# Design review: a nanobody against a butterfly fatty-acid binding protein

The target is a cytosolic fatty-acid binding protein domain from Papilionidae: MAFYGKVFAVEKDENYEAFVKSMGIPEDKQKNLLEYKPTQKIAKNGDEYTVTVGTKNGERVYNFKSGIEFASTIRDQPAKITVTVDGNKMTQVVKFDIGLTLTLKKEYTDDTLTEEISHNGWDGVARRFYKAQ

The starting binder is a 116-residue nanobody (VHH): EVQLVESGGGLVQAGGSLRLFCAASGFTLSGMLVAWLRQAPGKRREWVALIKYDGIIEYADSVKDRFTISRDNAKNTVSLQMNSLKPEDTAIYFCARYILFYGWLWGQGTQVTVSS

This is the structural model for those sequences.
């Protein structure tokens, strides 16, 4: 599929400020999350996937197999992550040990990525729209 | 202006009951991890009860079956019902909330004193 290996950058958001507020983060800390605009690249080698997330602070790399949970640490918070791949659609579930579960539903085209964001402490949905660079 | 304010502390005889309240201002408590902790004189601060993001409730063994944590989303409060109080329950009780990635935000605390 043509989206593998491409670097996608955030172009626009829907309801993202409401998502950030739903996390209960102090107002003076929310700016860092509101300004968070990563790039994403996904590569496939057999049944193993590699995600590269580009931030202003550098790159983070994750490896996974579809549907196989792995342990991670996100900003020093322990998490269990499962990514399920179905063609051009991917569902990422992030379970933190505090009972918070984030769900990211991703859909790729040749040159776009749409990411739908929800969690179990909020009844809303946010979206991030990415374009290939 | 984000605050947690505890109330309802006081002096009570052993075997009695007391209800503590935690009021939040500047944010909504629904969908948050909220906890009660206590610190007795000369002791480390210890966990008492908590409500996780998913609504799961946990208690320390020392207060299990005697204390009940609850959340009132309409009043934006969390409470701790304390029954069958013992002198060893004497402590300053703190309401706290966990902020993902940023740690705990604490209230000022309310004193509970249990006399024999």
């Amino acid at each position: 599929m043509a989206f593998y290996g491409k670097v996608f950058a955030v172009e626009k958001d829907e309801n993202y400020e409401a998502f950030v507020k739903s996390m209960g983060i102090p107002e003076d800390k929310q700016k860092n999350l509101l300004e968070y605009k990563p790039t994403q690249k996904i590569a496939k080698n057999g049944d193993e996937y590699t995600v590269t997330v580009g931030t202003k602070n550098g790159e983070r790399v994750y490896n996974f197999k579809s549907g196989i949970e792995f342990a991670s640490t996100i900003r020093d918070q322990p998490a269990k992550i499962t990514v399920t791949v179905d063609g051009n659609k991917m569902t990422q579930v992030v379970k933190f040990d505090i009972g918070l579960t984030l769900t990211l539903k991703k859909e790729y085209t040749d040159d776009t990525l749409t990411e739908e964001i929800s969690h179990n402490g909020w009844d809303g949905v946010a979206r991030r729209f990415y374009k290939a660079q | 202006e984000v605050q947690l304010v505890e109330s309802g502390g006081g002096l009570v005889q052993a075997g009695g009951s007391l209800r503590l309240f935690c009021a939040a201002s500047g944010f909504t408590l629904s969908g948050m991890l909220v906890a009660w902790l206590r610190q007795a004189p000369g002791k480390r601060r210890e966990w008492v009860a908590l409500i996780k993001y998913d609504g799961i409730i946990e208690y320390a063994d020392s207060v299990k079956d005697r204390f009940t944590i609850s959340r009132d989303n309409a009043k934006n409060t969390v409470s701790l019902q304390m029954n069958s109080l013992k002198p060893e329950d004497t402590a300053i009780y703190f309401c706290a909330r966990y902020i993902l990635f940023y740690g705990w935000l604490w209230g000022q605390g309310t004193q509970v004193t249990v006399s024999s």

The site combines a helical region and its connecting loop (target K21 to L33), a patch formed by I74, R75 and Q77, a largely hydrophobic turn from F96 to L100, and a loop from N120 to D123. All structures and binding effects here are computed, and none has been measured. Numbering is sequential along each chain and follows no antibody scheme.

The starting nanobody spans the helical region and the Q77 patch with CDR3, while CDR2 lies against the turn. Each mutant is built on and compared with the baseline, the best design up to that point.

## The target's G24 loop and I98 turn

Were the binder to take on L33I and R97P, the predicted result would be a large loss of binding. In the baseline, binder L33 rests on target I98, and binder R97 hydrogen-bonds to the backbone of target G24. Proline cannot donate that bond and may distort the base of CDR3, but the mutant has no reliable pose to confirm this.

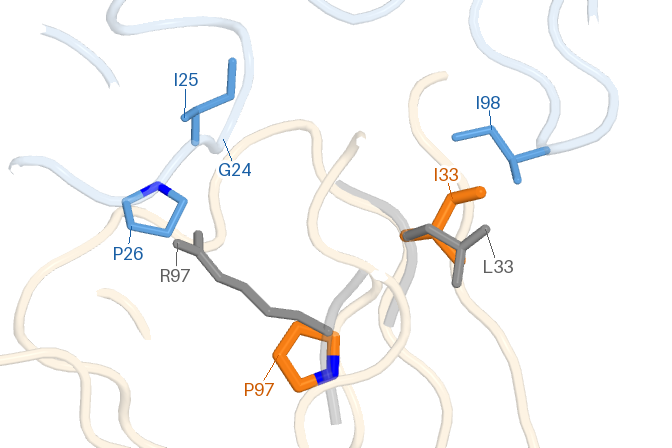
L33I and R97P near target G24, I25, P26 and I98, with old side chains gray, new ones orange and target residues blue. The close-ups each come from a single predicted structure, whose polar contacts are dashed; only those that persist from model to model count as bonds in the text.

The K52H, R97Q, I99Y mutant is predicted to bind the target worse. Binder H52 gains a hydrogen bond to the backbone of target I98, and binder Y99 adds target G24 to its contacts. However, binder Q97 only grazes G24, and binder Y53 loses its backbone bond to target I98. The lost bonds may outweigh the gains.

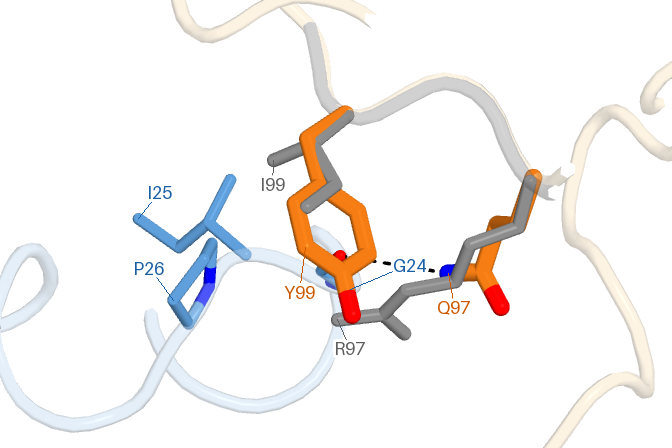
I99Y and R97Q beside target G24, I25 and P26.

The binder bearing R97N and L100Y is predicted to stick to the target far worse than the baseline. It cannot be placed with confidence. Asparagine may be too short for arginine's bond to target G24, and tyrosine may fit poorly where leucine meets target Q77 and F96.

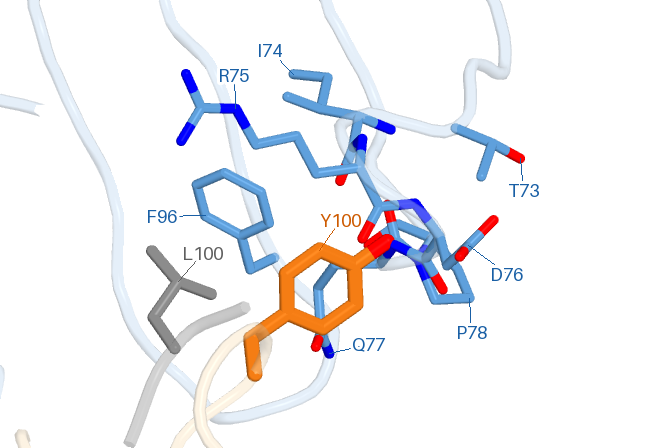
L100Y, laid onto the earlier design's pose, near target I74, R75, Q77 and F96.

Against the baseline, the combination of L33Y, K52S and Y98W is expected to lose on binding. All three original residues touch target I98, and binder Y98 also hydrogen-bonds to target Q77. Reshaping them together may spoil that fit, though the mutant's pose is too uncertain to tell.

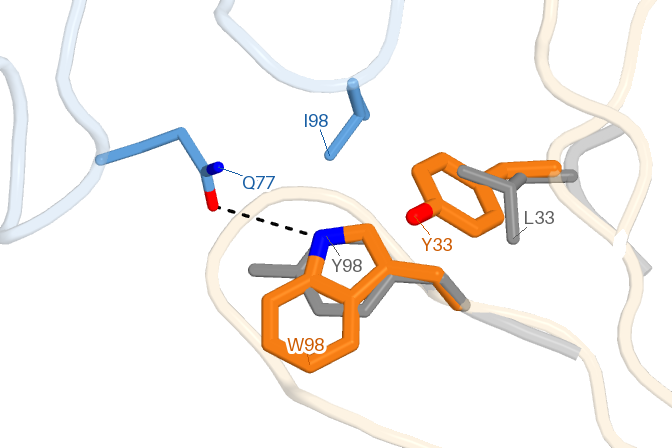
Y98W and L33Y with target Q77 and I98.

## The CDR3 core and the interface rim

The G31R, D54N, L100I mutant is expected to leave this binder better able to bind the target. Binder R31 lies against target G121, which glycine hardly reaches, and forms a salt bridge with target D123. Binder N54 gains a backbone-to-backbone hydrogen bond with target G99. Binder I100 keeps target Q77 and F96 and adds the hydrophobic M23 and I98. Any of these could offset binder M32 leaving target G24, and all three mutations enter the baseline.

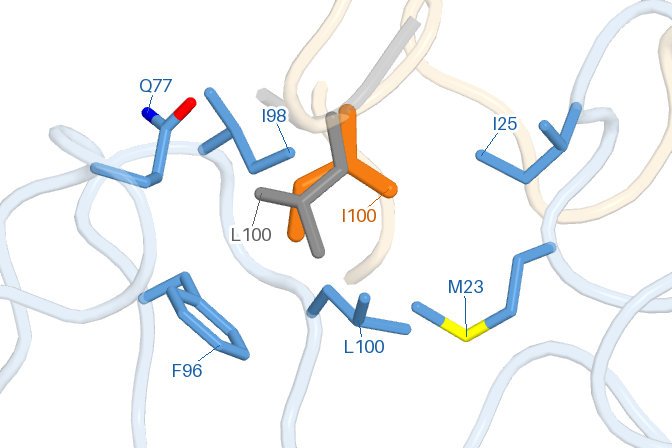
L100I among target M23, I25, Q77, F96, I98 and L100.

Were the binder to take on T28P, I56T and Y102F, predicted binding would stay about the same. Binder positions 28 and 56 make no lasting contact before or after. Binder F102 still touches target I25 and K29 but lacks tyrosine's hydrogen bond to the K29 backbone, a loss that seems either minor or compensated. The baseline is unchanged.

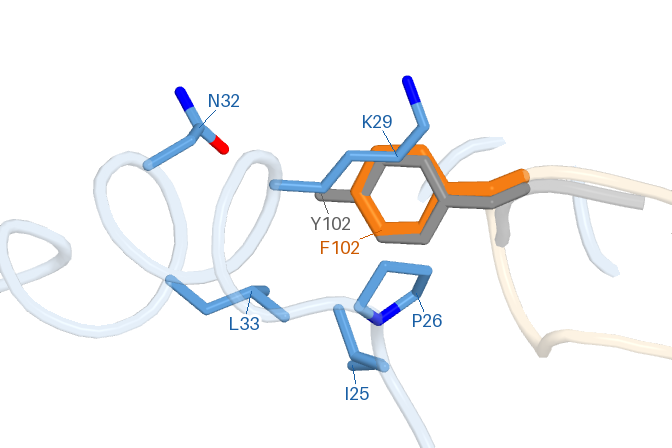
Y102F near target I25, P26, K29, N32 and L33.

The I100P, Y102R mutant is computed to bind far worse. No dependable pose emerges. Proline plausibly bends CDR3 and gives up isoleucine's hydrophobic contacts, while arginine would put a positive charge beside target K29.

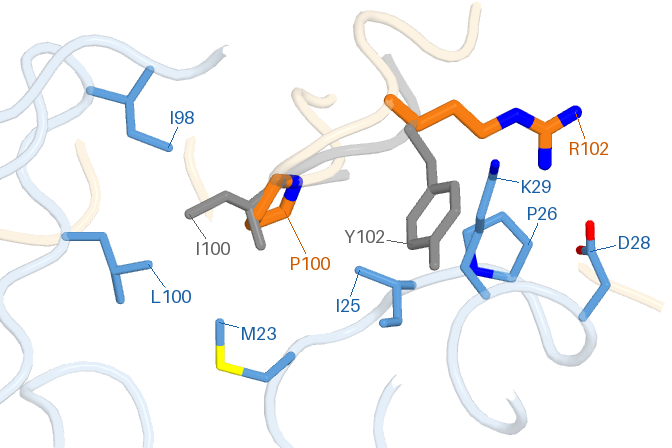
I100P and Y102R near target M23, I25, K29, I98 and L100.

The binder bearing L33F, I56T and I99V is modelled as sticking better than the baseline. Binder F33 offers target I98 a broader hydrophobic face. Binder V99 keeps target I25 and trades P26 for G24, and binder I100 now reaches target L100. Binder T56 makes no stable contact, so a closer hydrophobic fit is the likelier explanation, although no mutation is isolated. All three are carried forward.

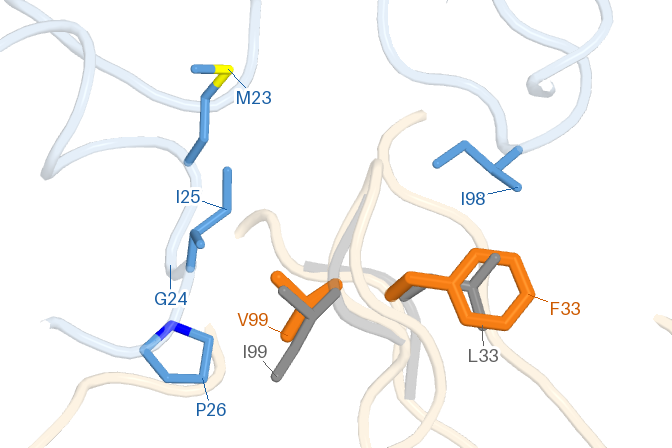
I99V and L33F with target M23, G24, I25, P26 and I98.

Against the baseline, the R31H, N54R, I100D mutant loses heavily on predicted binding. Its placement is unresolved, but aspartate would bring a charge into the hydrophobic cluster of target M23, F96, I98 and L100. Histidine is also unlikely to sustain the salt bridge to target D123, and arginine may disturb the pairing with target G99.

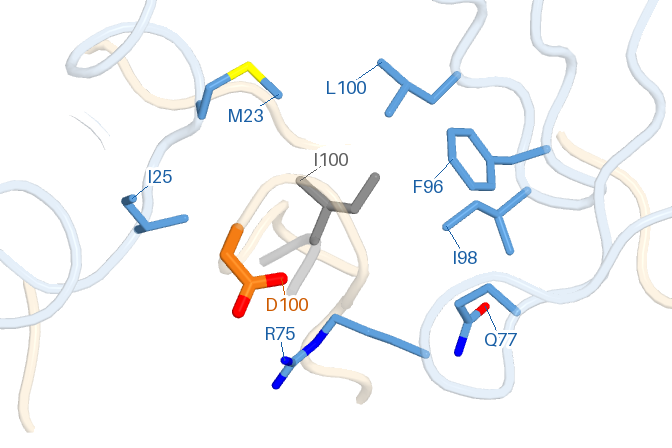
I100D among target M23, Q77, F96, I98 and L100.

The T28P, Y102F mutant is predicted to leave the binder better able to bind, and both mutations join the baseline. Binder F102 touches target I25 and K29, where tyrosine touches P26 and K29. Binder P28 has no steady contact, but its neighbour F27 gains target G24, perhaps because proline shapes CDR1. Binder V99 lets go of target G24, and binder I100 of target Q77.

The same pair only tied earlier, alongside I56T. In that baseline binder Y102 hydrogen-bonds to target K29, whereas here the bond is already absent, so removing the hydroxyl may cost less.

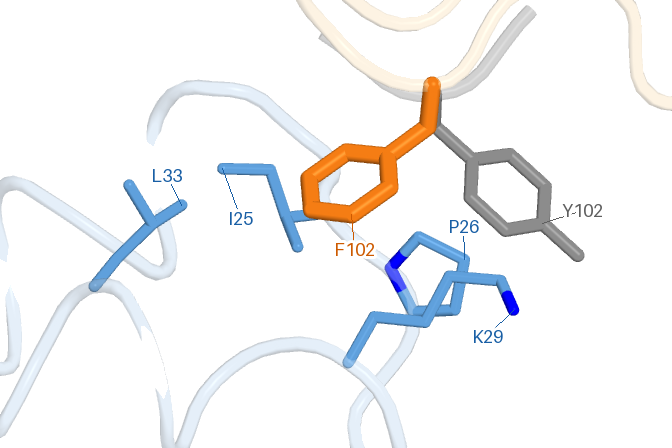
Y102F beside target I25, P26, K29 and L33.

## Aromatic contacts in CDR1 and CDR3

Were the binder to take on N54Q, R97S and F101Y, the computed result would be a large loss of binding. Binder Q54 moves from target G99 to N120, and binder S97 loses the bond to target G24. Binder Y101 keeps target R75 but leaves I74, Q77 and F96 for target I25 and L33. The salt bridge to target D123 also goes, suggesting that the whole nanobody shifts.

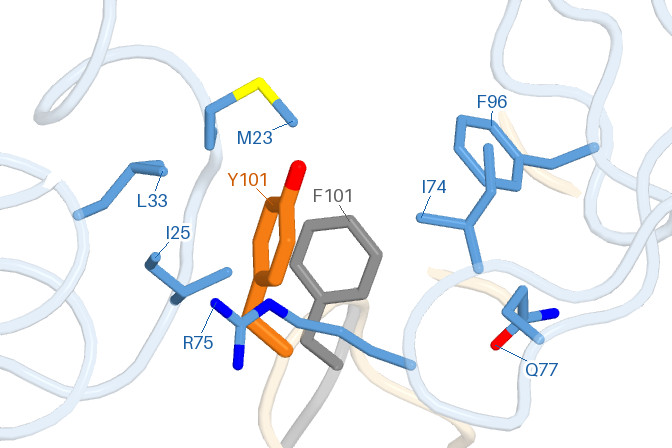
F101Y with target I25, L33, I74, R75, Q77 and F96.

The F27L, F33H mutant is expected to bind much worse. Binder L27 still meets target S22 and G24, and binder H33 still meets target I98, so the local contacts explain little. Elsewhere, binder R31 loses its salt bridge and binder N54 its backbone bond to target G99. The smaller replacements may support those interactions less well.

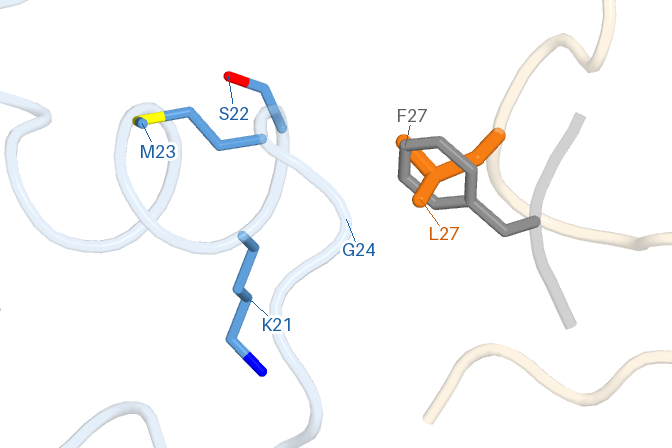
F27L beside target K21, S22, M23 and G24.

The binder bearing F27Y, V99D and F101D is expected to hold the target far more weakly than the baseline. It has no trustworthy pose. Aspartates replace the hydrophobic side chains that cover target I25, I74 and F96, and the cost of burying charge there is a plausible cause. The effect of F27Y cannot be separated.

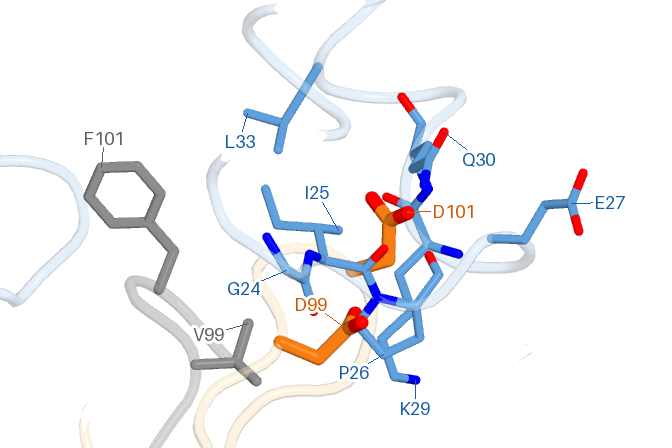
F101D and V99D, laid onto the earlier design's pose, near target G24, I25, P26, K29 and L33.

Against the baseline, the I100Y, F102Y, L105Y mutant loses on modelled binding by a wide margin. Binder Y102 retains target I25 and K29, and binder Y105 retains target P26. Binder Y100 and F101, however, both lose target F96. A bulky ring at position 100 may push CDR3 off that residue, consistent with the earlier mutant containing L100Y.

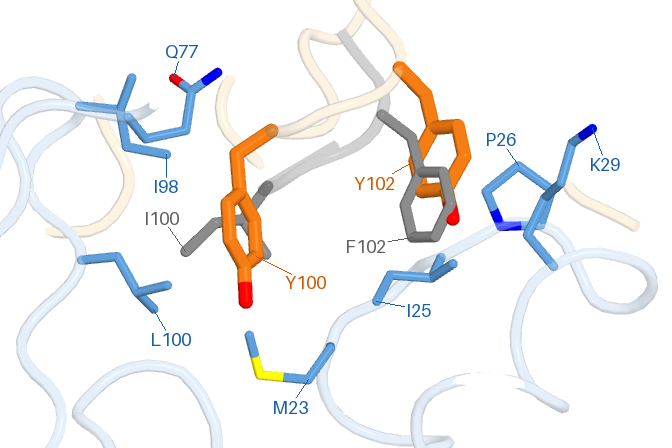
I100Y and F102Y with target M23, I25, K29, Q77, I98 and L100.

## The CDR2 edge and neighbouring loops

The Y53L, Y98R, V99R mutant is predicted to leave the binder much less able to bind. Binder L53 preserves tyrosine's contacts with the turn, and binder R98 still hydrogen-bonds to target Q77. Binder R99, though, leaves target I25 for G24, while binder F27, R97 and L105 lose interactions with target G24 or P26. Long, charged side chains in CDR3 may unsettle the fit along that loop.

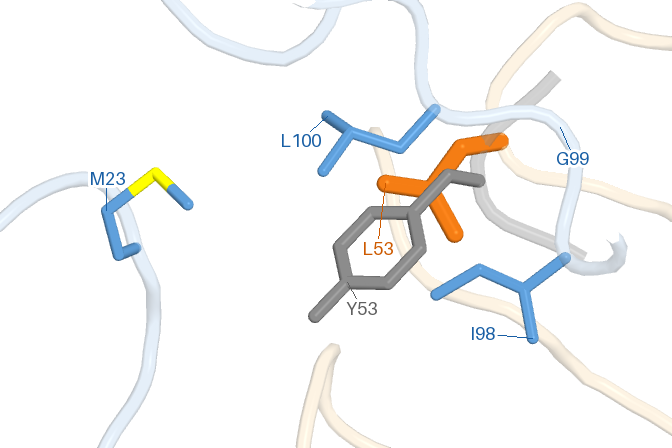
Y53L against target M23, I98, G99 and L100.

Were the binder to take on R31S, N54I and F101N, binding would be expected to fall sharply. With the pose uncertain, only the old contacts offer clues. Serine cannot form the salt bridge to target D123, and asparagine cannot match a phenyl ring's coverage of target I74, R75, Q77 and F96. Isoleucine may also hinder the backbone pairing with target G99.

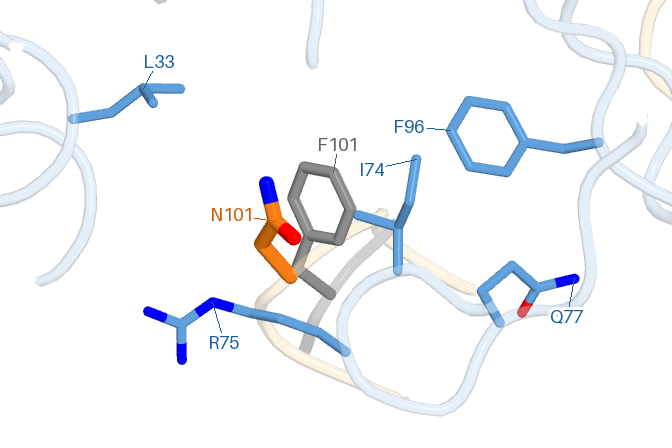
F101N near target L33, I74, R75, Q77 and F96.

The F27L, Y98L mutant is predicted to bind worse. Binder L27 slides from target S22 and G24 to P26. Binder L98 keeps target I98 but, lacking a hydroxyl, drops the bond to target Q77. Binder I100 and L105 also lose contacts, and new ones from binder M32 and R97 around target G24 apparently do not compensate.

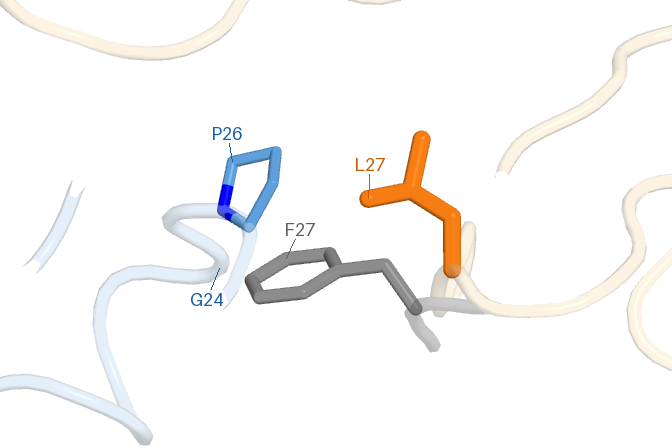
F27L near target G24 and P26, with the old binder laid onto the new pose.

The binder bearing K52T, N54T and F102Y is predicted to stick far worse than the baseline. Binder K52 touches target I98 and bonds to the backbone of target D97, whereas threonine holds neither. Binder T54 only brushes target N120, and the backbone bonds from binder positions 53 and 54 both disappear. Binder Y102 keeps target I25 and K29, so CDR2 peeling away from the turn is the likelier cause.

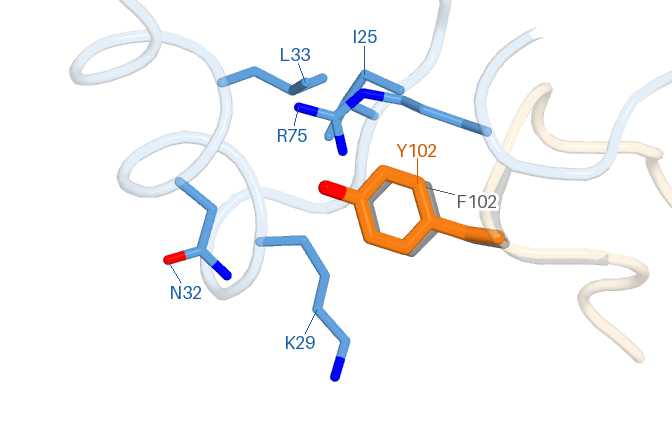
F102Y near target I25, K29, N32, L33 and R75.

## The whole interface

The best design carries T28P, G31R, L33F, D54N, I56T, I99V, L100I and Y102F. It is predicted to bind far better than the start, and its interface is modelled with confidence.

Its sequence is: EVQLVESGGGLVQAGGSLRLFCAASGFPLSRMFVAWLRQAPGKRREWVALIKYNGTIEYADSVKDRFTISRDNAKNTVSLQMNSLKPEDTAIYFCARYVIFFGWLWGQGTQVTVSS

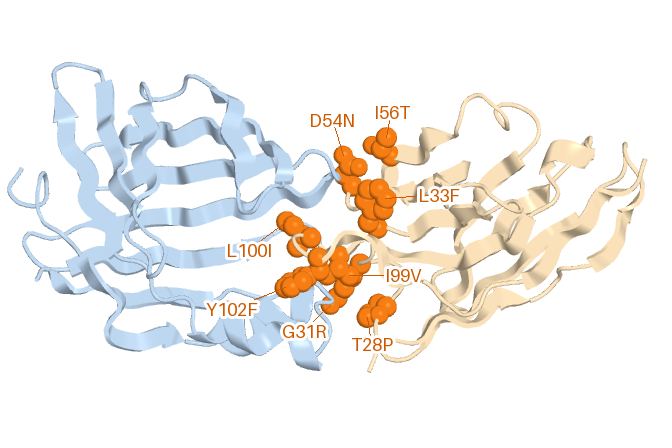
The final complex, with the target pale blue, the binder pale orange and side chains that differ from the start as orange spheres.

The predictions favor a hydrophobic CDR3. They suit a small aliphatic residue at binder position 99 against target I25, and isoleucine at 100 against target M23, F96, I98 and L100. Phenylalanine at 101 covers target I74, R75, Q77 and F96, another at 102 meets target I25 and K29, and leucine at 105 rests on target P26.

Around that core, they favor binder R97 bonding to the backbone of target G24, binder Y98 bonding to target Q77, and binder R31 pairing with target D123. Binder K52, Y53 and N54 hold the backbone of target D97 to G99, while the rings of binder F27 and F33 cover target G24 and I98 respectively.

The predictions disfavor mutants with charge at binder positions 99 to 102, tyrosine or proline at 100, polar replacements at 33 or 101, or any tested substitute for F27, K52, R97 or Y98. Every mutant combines several changes, so these preferences are inferences, and position 102 suggests that they can depend on the surrounding residues.